# Fitting a minibinder to a cyanobacterial fibrillin domain

This site asks a binder to cover a broad spread of leucine and phenylalanine side chains while accommodating the charged groups around them, many of them arginines. The target is a plastid lipid-associated protein/fibrillin conserved domain-containing protein from Cyanobacteriota.

Target sequence: MIPDAPWLLDRERRCRRDGSGLTTADLLGCWRLERIWNKGSRQPASAAAALLRGLAARLRLSADGTGPEGGDLRLANSVRIGALELRFEGAGRLEGRRPLLVFSFERLLLLLGERVLIERALPQPDPLRRPFFALIAAERPLWLAARGRGGGLALWLLEETEGENEARVNEN

The starting binder has 72 residues and three helices: SDRRAIQSIFLRIIAFLLNAENRGQFSEEQLRRIYRIFLRLHLGMGDDEDEDEDEEEFRRYLRRRGFIPRRR

This is the structural model for those sequences.
Amino acid sequence: MIPDAPWLLDRERRCRRDGSGLTTADLLGCWRLERIWNKGSRQPASAAAALLRGLAARLRLSADGTGPEGGDLRLANSVRIGALELRFEGAGRLEGRRPLLVFSFERLLLLLGERVLIERALPQPDPLRRPFFALIAAERPLWLAARGRGGGLALWLLEETEGENEARVNEN
Amino acid sequence: SDRRAIQSIFLRIIAFLLNAENRGQFSEEQLRRIYRIFLRLHLGMGDDEDEDEDEEEFRRYLRRRGFIPRRR
Repeated sequence: MIPDAPWLLDRERRCRRDGSGLTTADLLGCWRLERIWNKGSRQPASAAAALLRGLAARLRLSADGTGPEGGDLRLANSVRIGALELRFEGAGRLEGRRPLLVFSFERLLLLLGERVLIERALPQPDPLRRPFFALIAAERPLWLAARGRGGGLALWLLEETEGENEARVNEN
Repeated sequence: SDRRAIQSIFLRIIAFLLNAENRGQFSEEQLRRIYRIFLRLHLGMGDDEDEDEDEEEFRRYLRRRGFIPRRR
């Protein structure tokens, strides 16, 4: 069952007091954008969300096992038109009780199918201006919800993860 | 429609990247602008600098990591 804005706003108030309880493991997977709410609105931004779904908007979160504290994440966010894919890749980490997923994109890629046409390092933001998601809740294996820094709510649905699917395929 | 507007922005970003690659001229400021546009349009990030509890948590993180001074 997908939560509505009133439910998410109530859960957010509790998370600000008590934390969300979410961990790195809860976040792993490939998440497709499903719904957006603008800041201050209880009405979903249906047209924008439908458009981003049509552009195959995805947020992929995977473990960065080489991270010094073991809780680091790799992030990839992408959109696609036909065979063209614009992809941002970077690193993130859970911080504090909420927690905040603090991250930065480090590289930008333009791909045509599997071919990398452009790959560029991105300038890193001032630490004070780093983006973050303030996590609200997740219901694995279904959905994840968060508030973007300075913005509104977002809700993603979990696609069956490539890691889990690859493990099952290998066991066939 | 909103679909055409977002696709147009995405196509403009692609056109810009291809032109910059062809000329061998990538500006850091232009890349930062693309980064901010992407965050705003695709991840729901905003420019609102209003103080709230999430910004307070972020400042605690900044202090913990040494990016800003601790309170005396």

Structures and outcomes alike are computed predictions, with nothing measured. Each variant is compared with the parent sequence, meaning the best design up to that point.

## 1. F38Q+M45V+E53D

F38Q+M45V+E53D is predicted to make binding neither tighter nor looser, so the parent sequence stays. Binder Gln38 keeps the target's Phe88 and Phe105 but leaves Asn77. In the loop after helix 2, Val45 holds the target's Pro131 and Phe133 but falls short of Phe103 and Phe132. Binder Asp53 still touches target Arg16, without the salt bridge. Together, these losses appear tolerable.

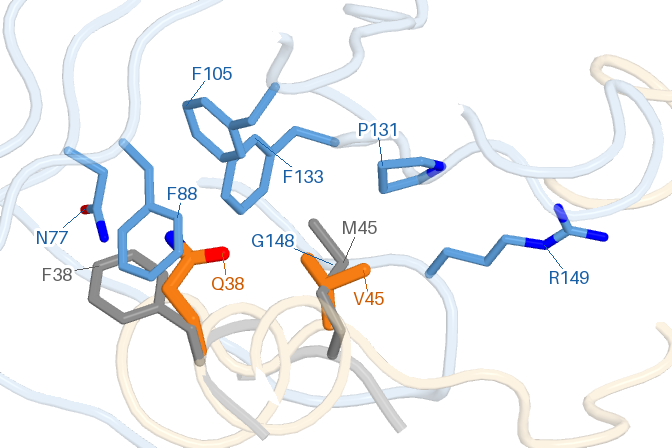
M45V and F38Q, with old side chains gray, new ones orange and target residues blue, including Phe88, Phe105, Pro131 and Phe133. Here and below, any dashes link polar atoms that lie close in one sampled model; only those that persist from model to model count as bonds in the text.

## 2. R3E

The binder carrying R3E matches the parent sequence in modelled binding and is not kept. This helix 1 position moves from target Leu51 to Ala47. Neither side chain forms a salt bridge with the target, which may be why reversing the charge matters little.

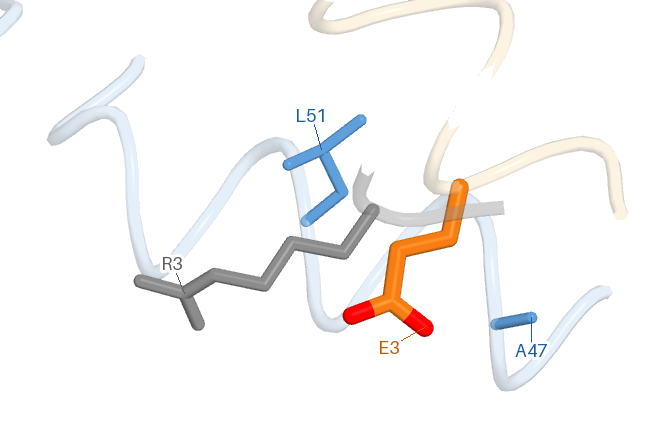
R3E beside target Ala47 and Leu51.

## 3. R3E+N22R+F38H

Consider R3E+N22R+F38H. It helps predicted binding, and this variant becomes the parent sequence. On helix 2, His38 preserves phenylalanine's contacts with target Asn77, Phe88 and Phe105, and its imidazole adds a hydrogen bond to Asn77. Binder Glu3 touches target Ala47 as well as Leu51, while position 22 has no persistent partner before or after. A backbone hydrogen bond from binder Gly44 to target Gly152 disappears. R3E alone is neutral, but no single replacement can be credited with the gain.

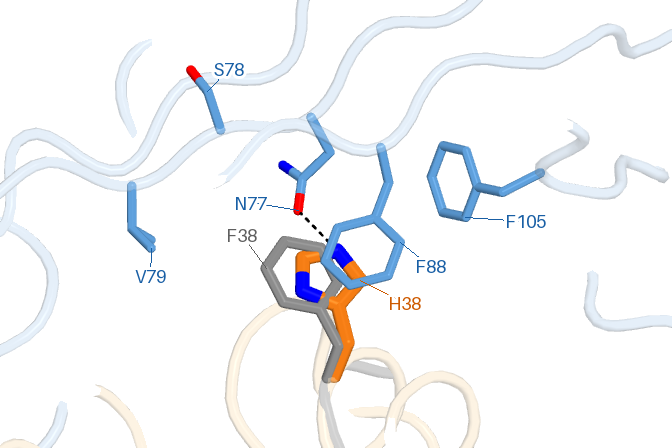
F38H among target Asn77, Val79, Phe88 and Phe105.

## 4. L17R+L39D+Y61L

Under L17R+L39D+Y61L, predicted affinity moves sharply downward, and the variant is dropped. In the parent sequence, Leu17 lies against target Leu108, and Leu39 against target Phe103, Phe105 and Pro131, while Tyr61 hydrogen-bonds to target Arg130. The variant cannot be placed reliably, so its contacts are unknown. Putting charges into hydrophobic patches is plausibly costly, though losing the tyrosine may contribute.

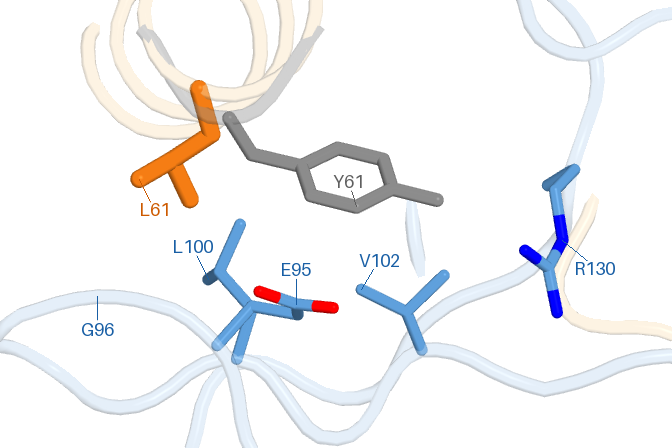
Y61L with target Glu95, Val102 and Arg130.

## 5. E57D

E57D is expected to leave the binder neither tighter nor looser, and is not adopted. On helix 3, the shorter Asp57 still meets target Leu100 but loses the hydrogen bond to the backbone of target Arg97. Binder Asp52 also loses its salt bridge to target Arg16. Neither link seems essential.

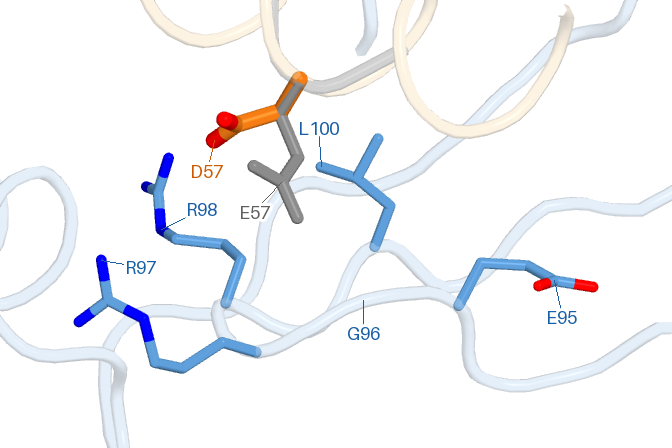
E57D near target Arg97, Arg98 and Leu100.

## 6. H38M

With H38M, the binder equals the parent sequence in computed binding, so histidine stays. Methionine keeps only target Phe88, giving up Phe105 and the hydrogen bond to Asn77. Meanwhile, binder His42 reaches that asparagine, and binder Gly44 regains its bond to target Gly152. The histidine's hydrogen bond thus looks dispensable, or at least replaceable.

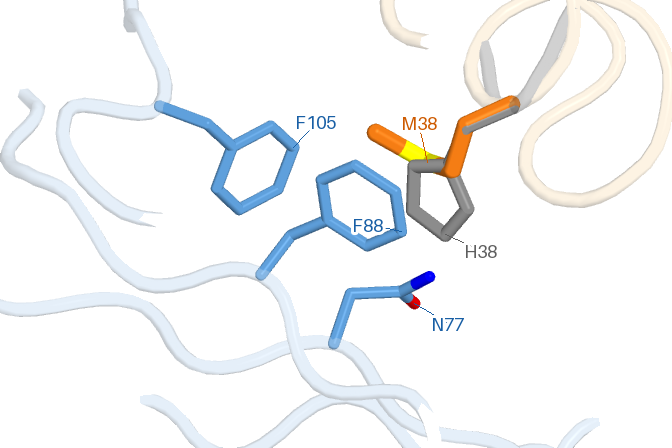
H38M beside target Asn77, Phe88 and Phe105.

## 7. L17V+M45Y+D54E

Take L17V+M45Y+D54E. It badly hurts predicted binding and is discarded. Binder Val17 trades target Leu108 for Ile118. Binder Tyr45 retains target Pro131 and Arg149 but loses Phe103, Phe132, Phe133 and Gly148, whereas binder Glu54 preserves the salt bridges to target Arg16 and Arg98. A rigid ring may fit poorly where methionine can bend, although the replacements' effects cannot be separated.

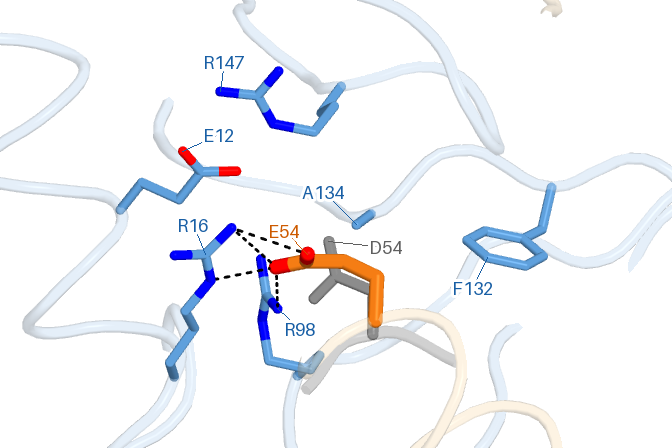
D54E among target Glu12, Arg16, Arg98 and Phe132.

## 8. E55F

Under E55F, modelled affinity falls, and the parent sequence stands. Glu55 on helix 3 pairs with target Arg149, whereas phenylalanine only grazes that arginine and target Phe132. Binder Asp48 also loses its salt bridge to target Lys39. The ring apparently sacrifices charge pairing for very little packing.

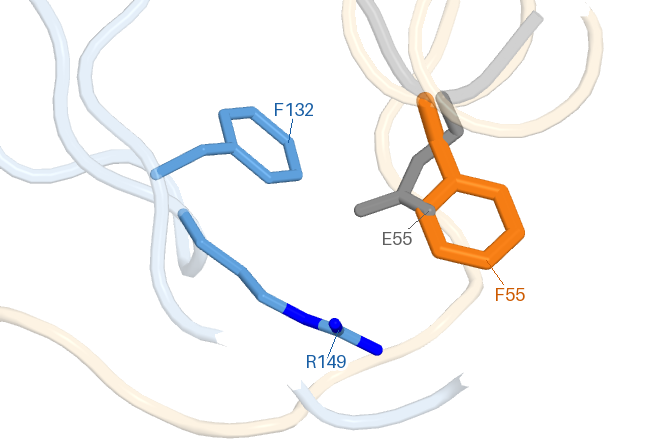
E55F beside target Phe132 and Arg149.

## 9. L39F

L39F is predicted to make a looser binder and is not kept. Leu39 on helix 2 nestles against target Phe103, Phe105 and Pro131, but phenylalanine meets only the proline. Binder Leu31, Tyr35 and His38 shed contacts too, suggesting that the larger ring disturbs the seating of the helix.

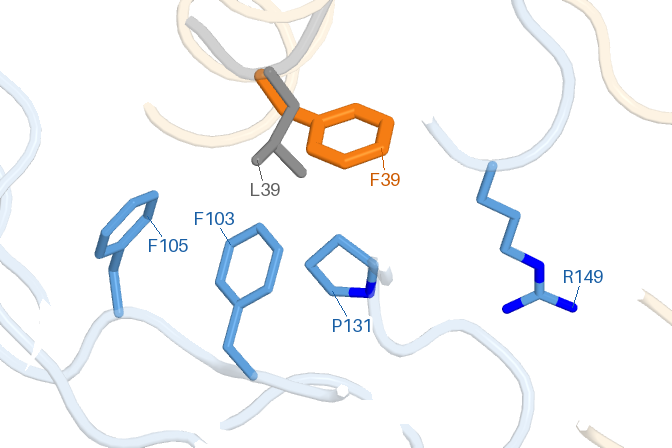
L39F with target Phe103, Phe105 and Pro131.

## 10. L43M

The binder carrying L43M outperforms the parent sequence in predicted binding and takes its place. At the end of helix 2, Met43 touches the same target residues as leucine: Asn77, Phe103, Phe105 and Phe133. Elsewhere, binder Asp48 gains a backbone hydrogen bond to target Gly150, binder Ile6 shifts from target Leu51 to Leu52, and binder His38 loses some packing. An unbranched chain may settle more easily here, but the contacts alone do not explain the gain.

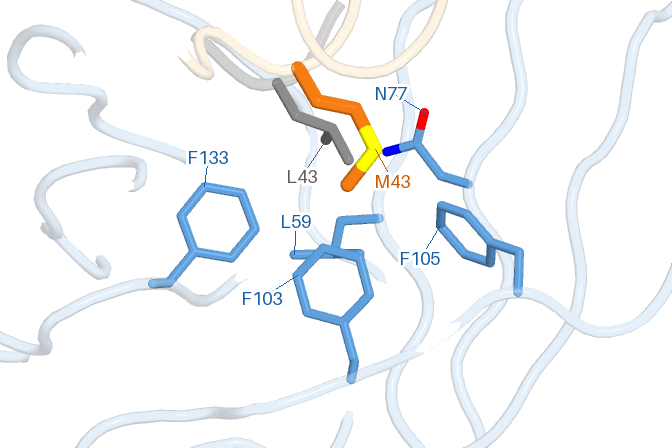
L43M among target Asn77, Phe103, Phe105 and Phe133.

## 11. D54Y

Let's look at D54Y. It leaves predicted binding about the same and is not carried forward. Asp54 on helix 3 pairs with target Arg16 and Arg98 but sits near the like charge of target Glu12. Tyrosine exchanges the salt bridges for hydrogen bonds to target Glu12 and Arg98, and extends its packing to Arg147. The gains and losses plausibly cancel.

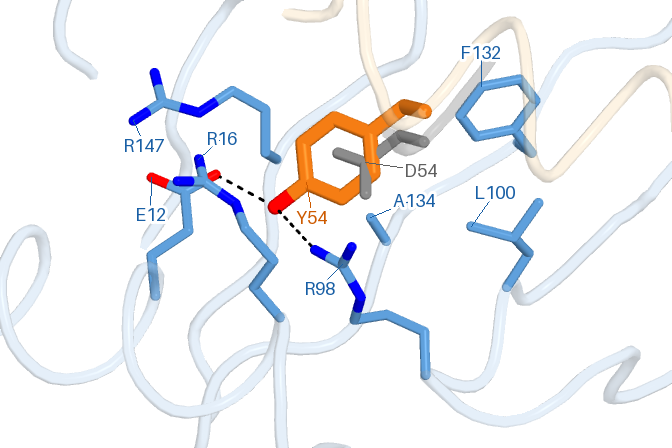
D54Y among target Glu12, Arg16, Arg98, Phe132 and Arg147.

## 12. M45T

Under M45T, computed affinity drops steeply, so methionine stays. Binder Met45 sits in a pocket lined by target Phe103, Pro131, Phe132 and Phe133. Threonine leaves it and merely brushes target Asn38, Lys39, Gly151 and Gly152, while contacts shift as far away as helix 1. The similarly sized valine is tolerated in variant 1, albeit in another background, so the polar hydroxyl is a likelier cause than length alone.

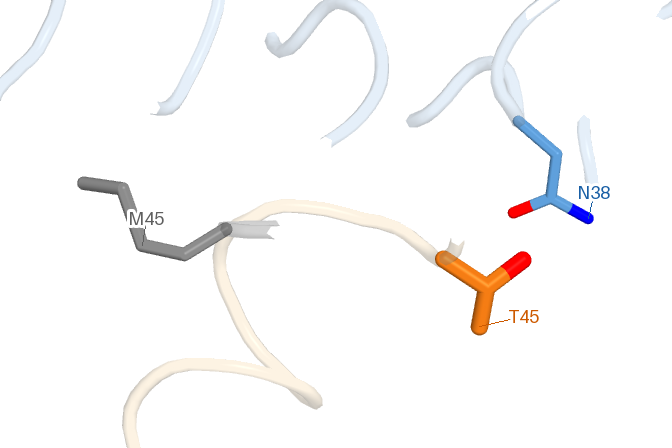
M45T near target Asn38, with the old binder superimposed on the new pose.

## 13. Q7M+L17W+F58I

Q7M+L17W+F58I is expected to make a much looser binder and is set aside. On helix 1, Met7 goes beyond glutamine's glancing contact with target Ile81 to engage Leu51 and Leu55 too. Binder Trp17 leaves target Leu108 for Leu110, Leu117 and Ile118. On helix 3, Ile58 keeps target Leu100, Val102 and Phe132 but loses Leu128, Arg130 and Arg149. Binder Gly46 also loses its backbone bond to target Arg149. Extra bulk at 17, the missing ring at 58, or both could be responsible.

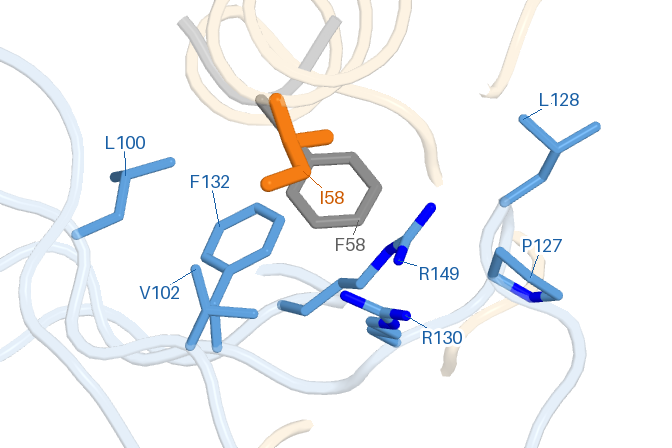
F58I among target Leu100, Val102, Leu128, Phe132 and Arg149.

## 14. R32M+F58L+R65K

Carrying R32M+F58L+R65K, the binder underperforms the parent sequence in modelled binding and is not retained. Binder Met32 extends from target Pro123 to Gln124 and Pro125. Binder Leu58, however, keeps only target Phe132. At binder position 65, lysine loses arginine's salt bridge to target Glu95 and finds no lasting partner. An aliphatic residue at 58 again covers less of the target, a plausible cause that is not isolated here.

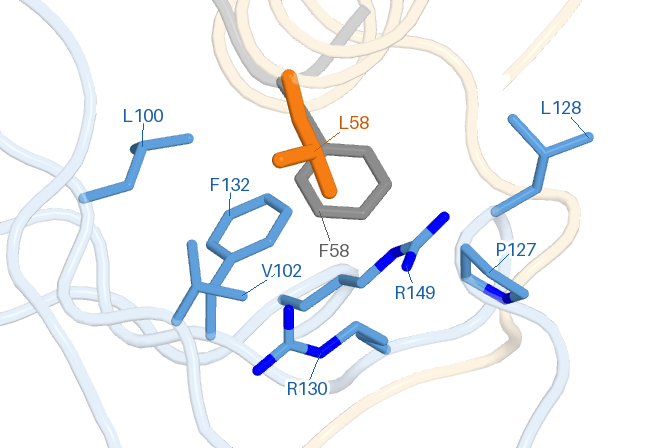
F58L with target Leu100, Val102, Leu128 and Phe132.

## 15. I6T+M45S+D54P

Now consider I6T+M45S+D54P. It greatly weakens predicted binding and is dropped. Binder Thr6 exchanges target Ala48 and Leu52 for Leu51. Binder Ser45 abandons the pocket and just skims target Gly150. Binder Pro54 loses the salt bridges to target Arg16 and Arg98 and might perturb helix 3. Serine echoes threonine at 45, though any of these replacements could contribute.

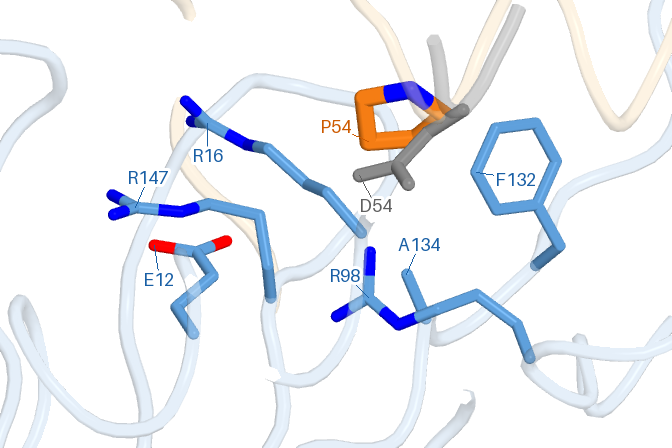
D54P near target Arg16, Arg98, Phe132 and Ala134.

## The resulting design and the target's preferences

The best design is variant 10, which carries R3E+N22R+F38H+L43M. Its interface is modelled with confidence, and it is predicted to bind better than the start.

Final sequence: SDERAIQSIFLRIIAFLLNAERRGQFSEEQLRRIYRIHLRLHMGMGDDEDEDEDEEEFRRYLRRRGFIPRRR

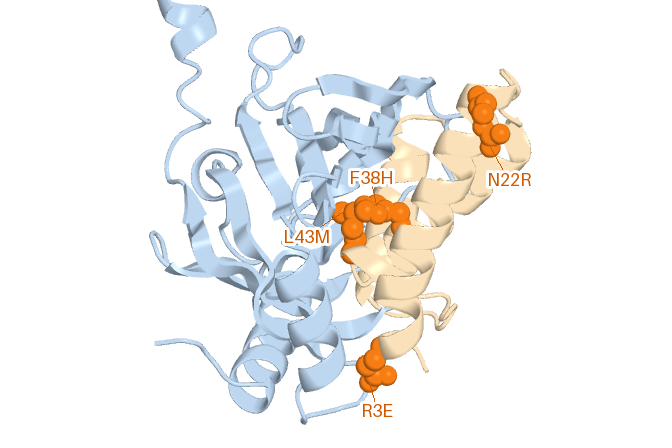
The final complex, with the target pale blue, the binder pale orange and side chains that differ from the start as orange spheres.

The predictions favor a hydrophobic center, with binder Leu39, Met43 and Met45 against the target's Phe103, Phe105, Pro131 and Phe133. Single replacements support leucine over phenylalanine at 39, methionine over leucine at 43 and, most strongly, methionine over threonine at 45. Binder Leu17 and Phe58 also seem worth preserving, although that evidence comes only from combined replacements.

Around this center, the predictions favor keeping binder Glu55 opposite target Arg149. There is more freedom at binder positions 3, 38, 53 and 57, and position 54 accepts tyrosine. They argue against small polar residues at 45, aromatic bulk at 39 or 55 and, less certainly, charges at the hydrophobic positions 17 and 39.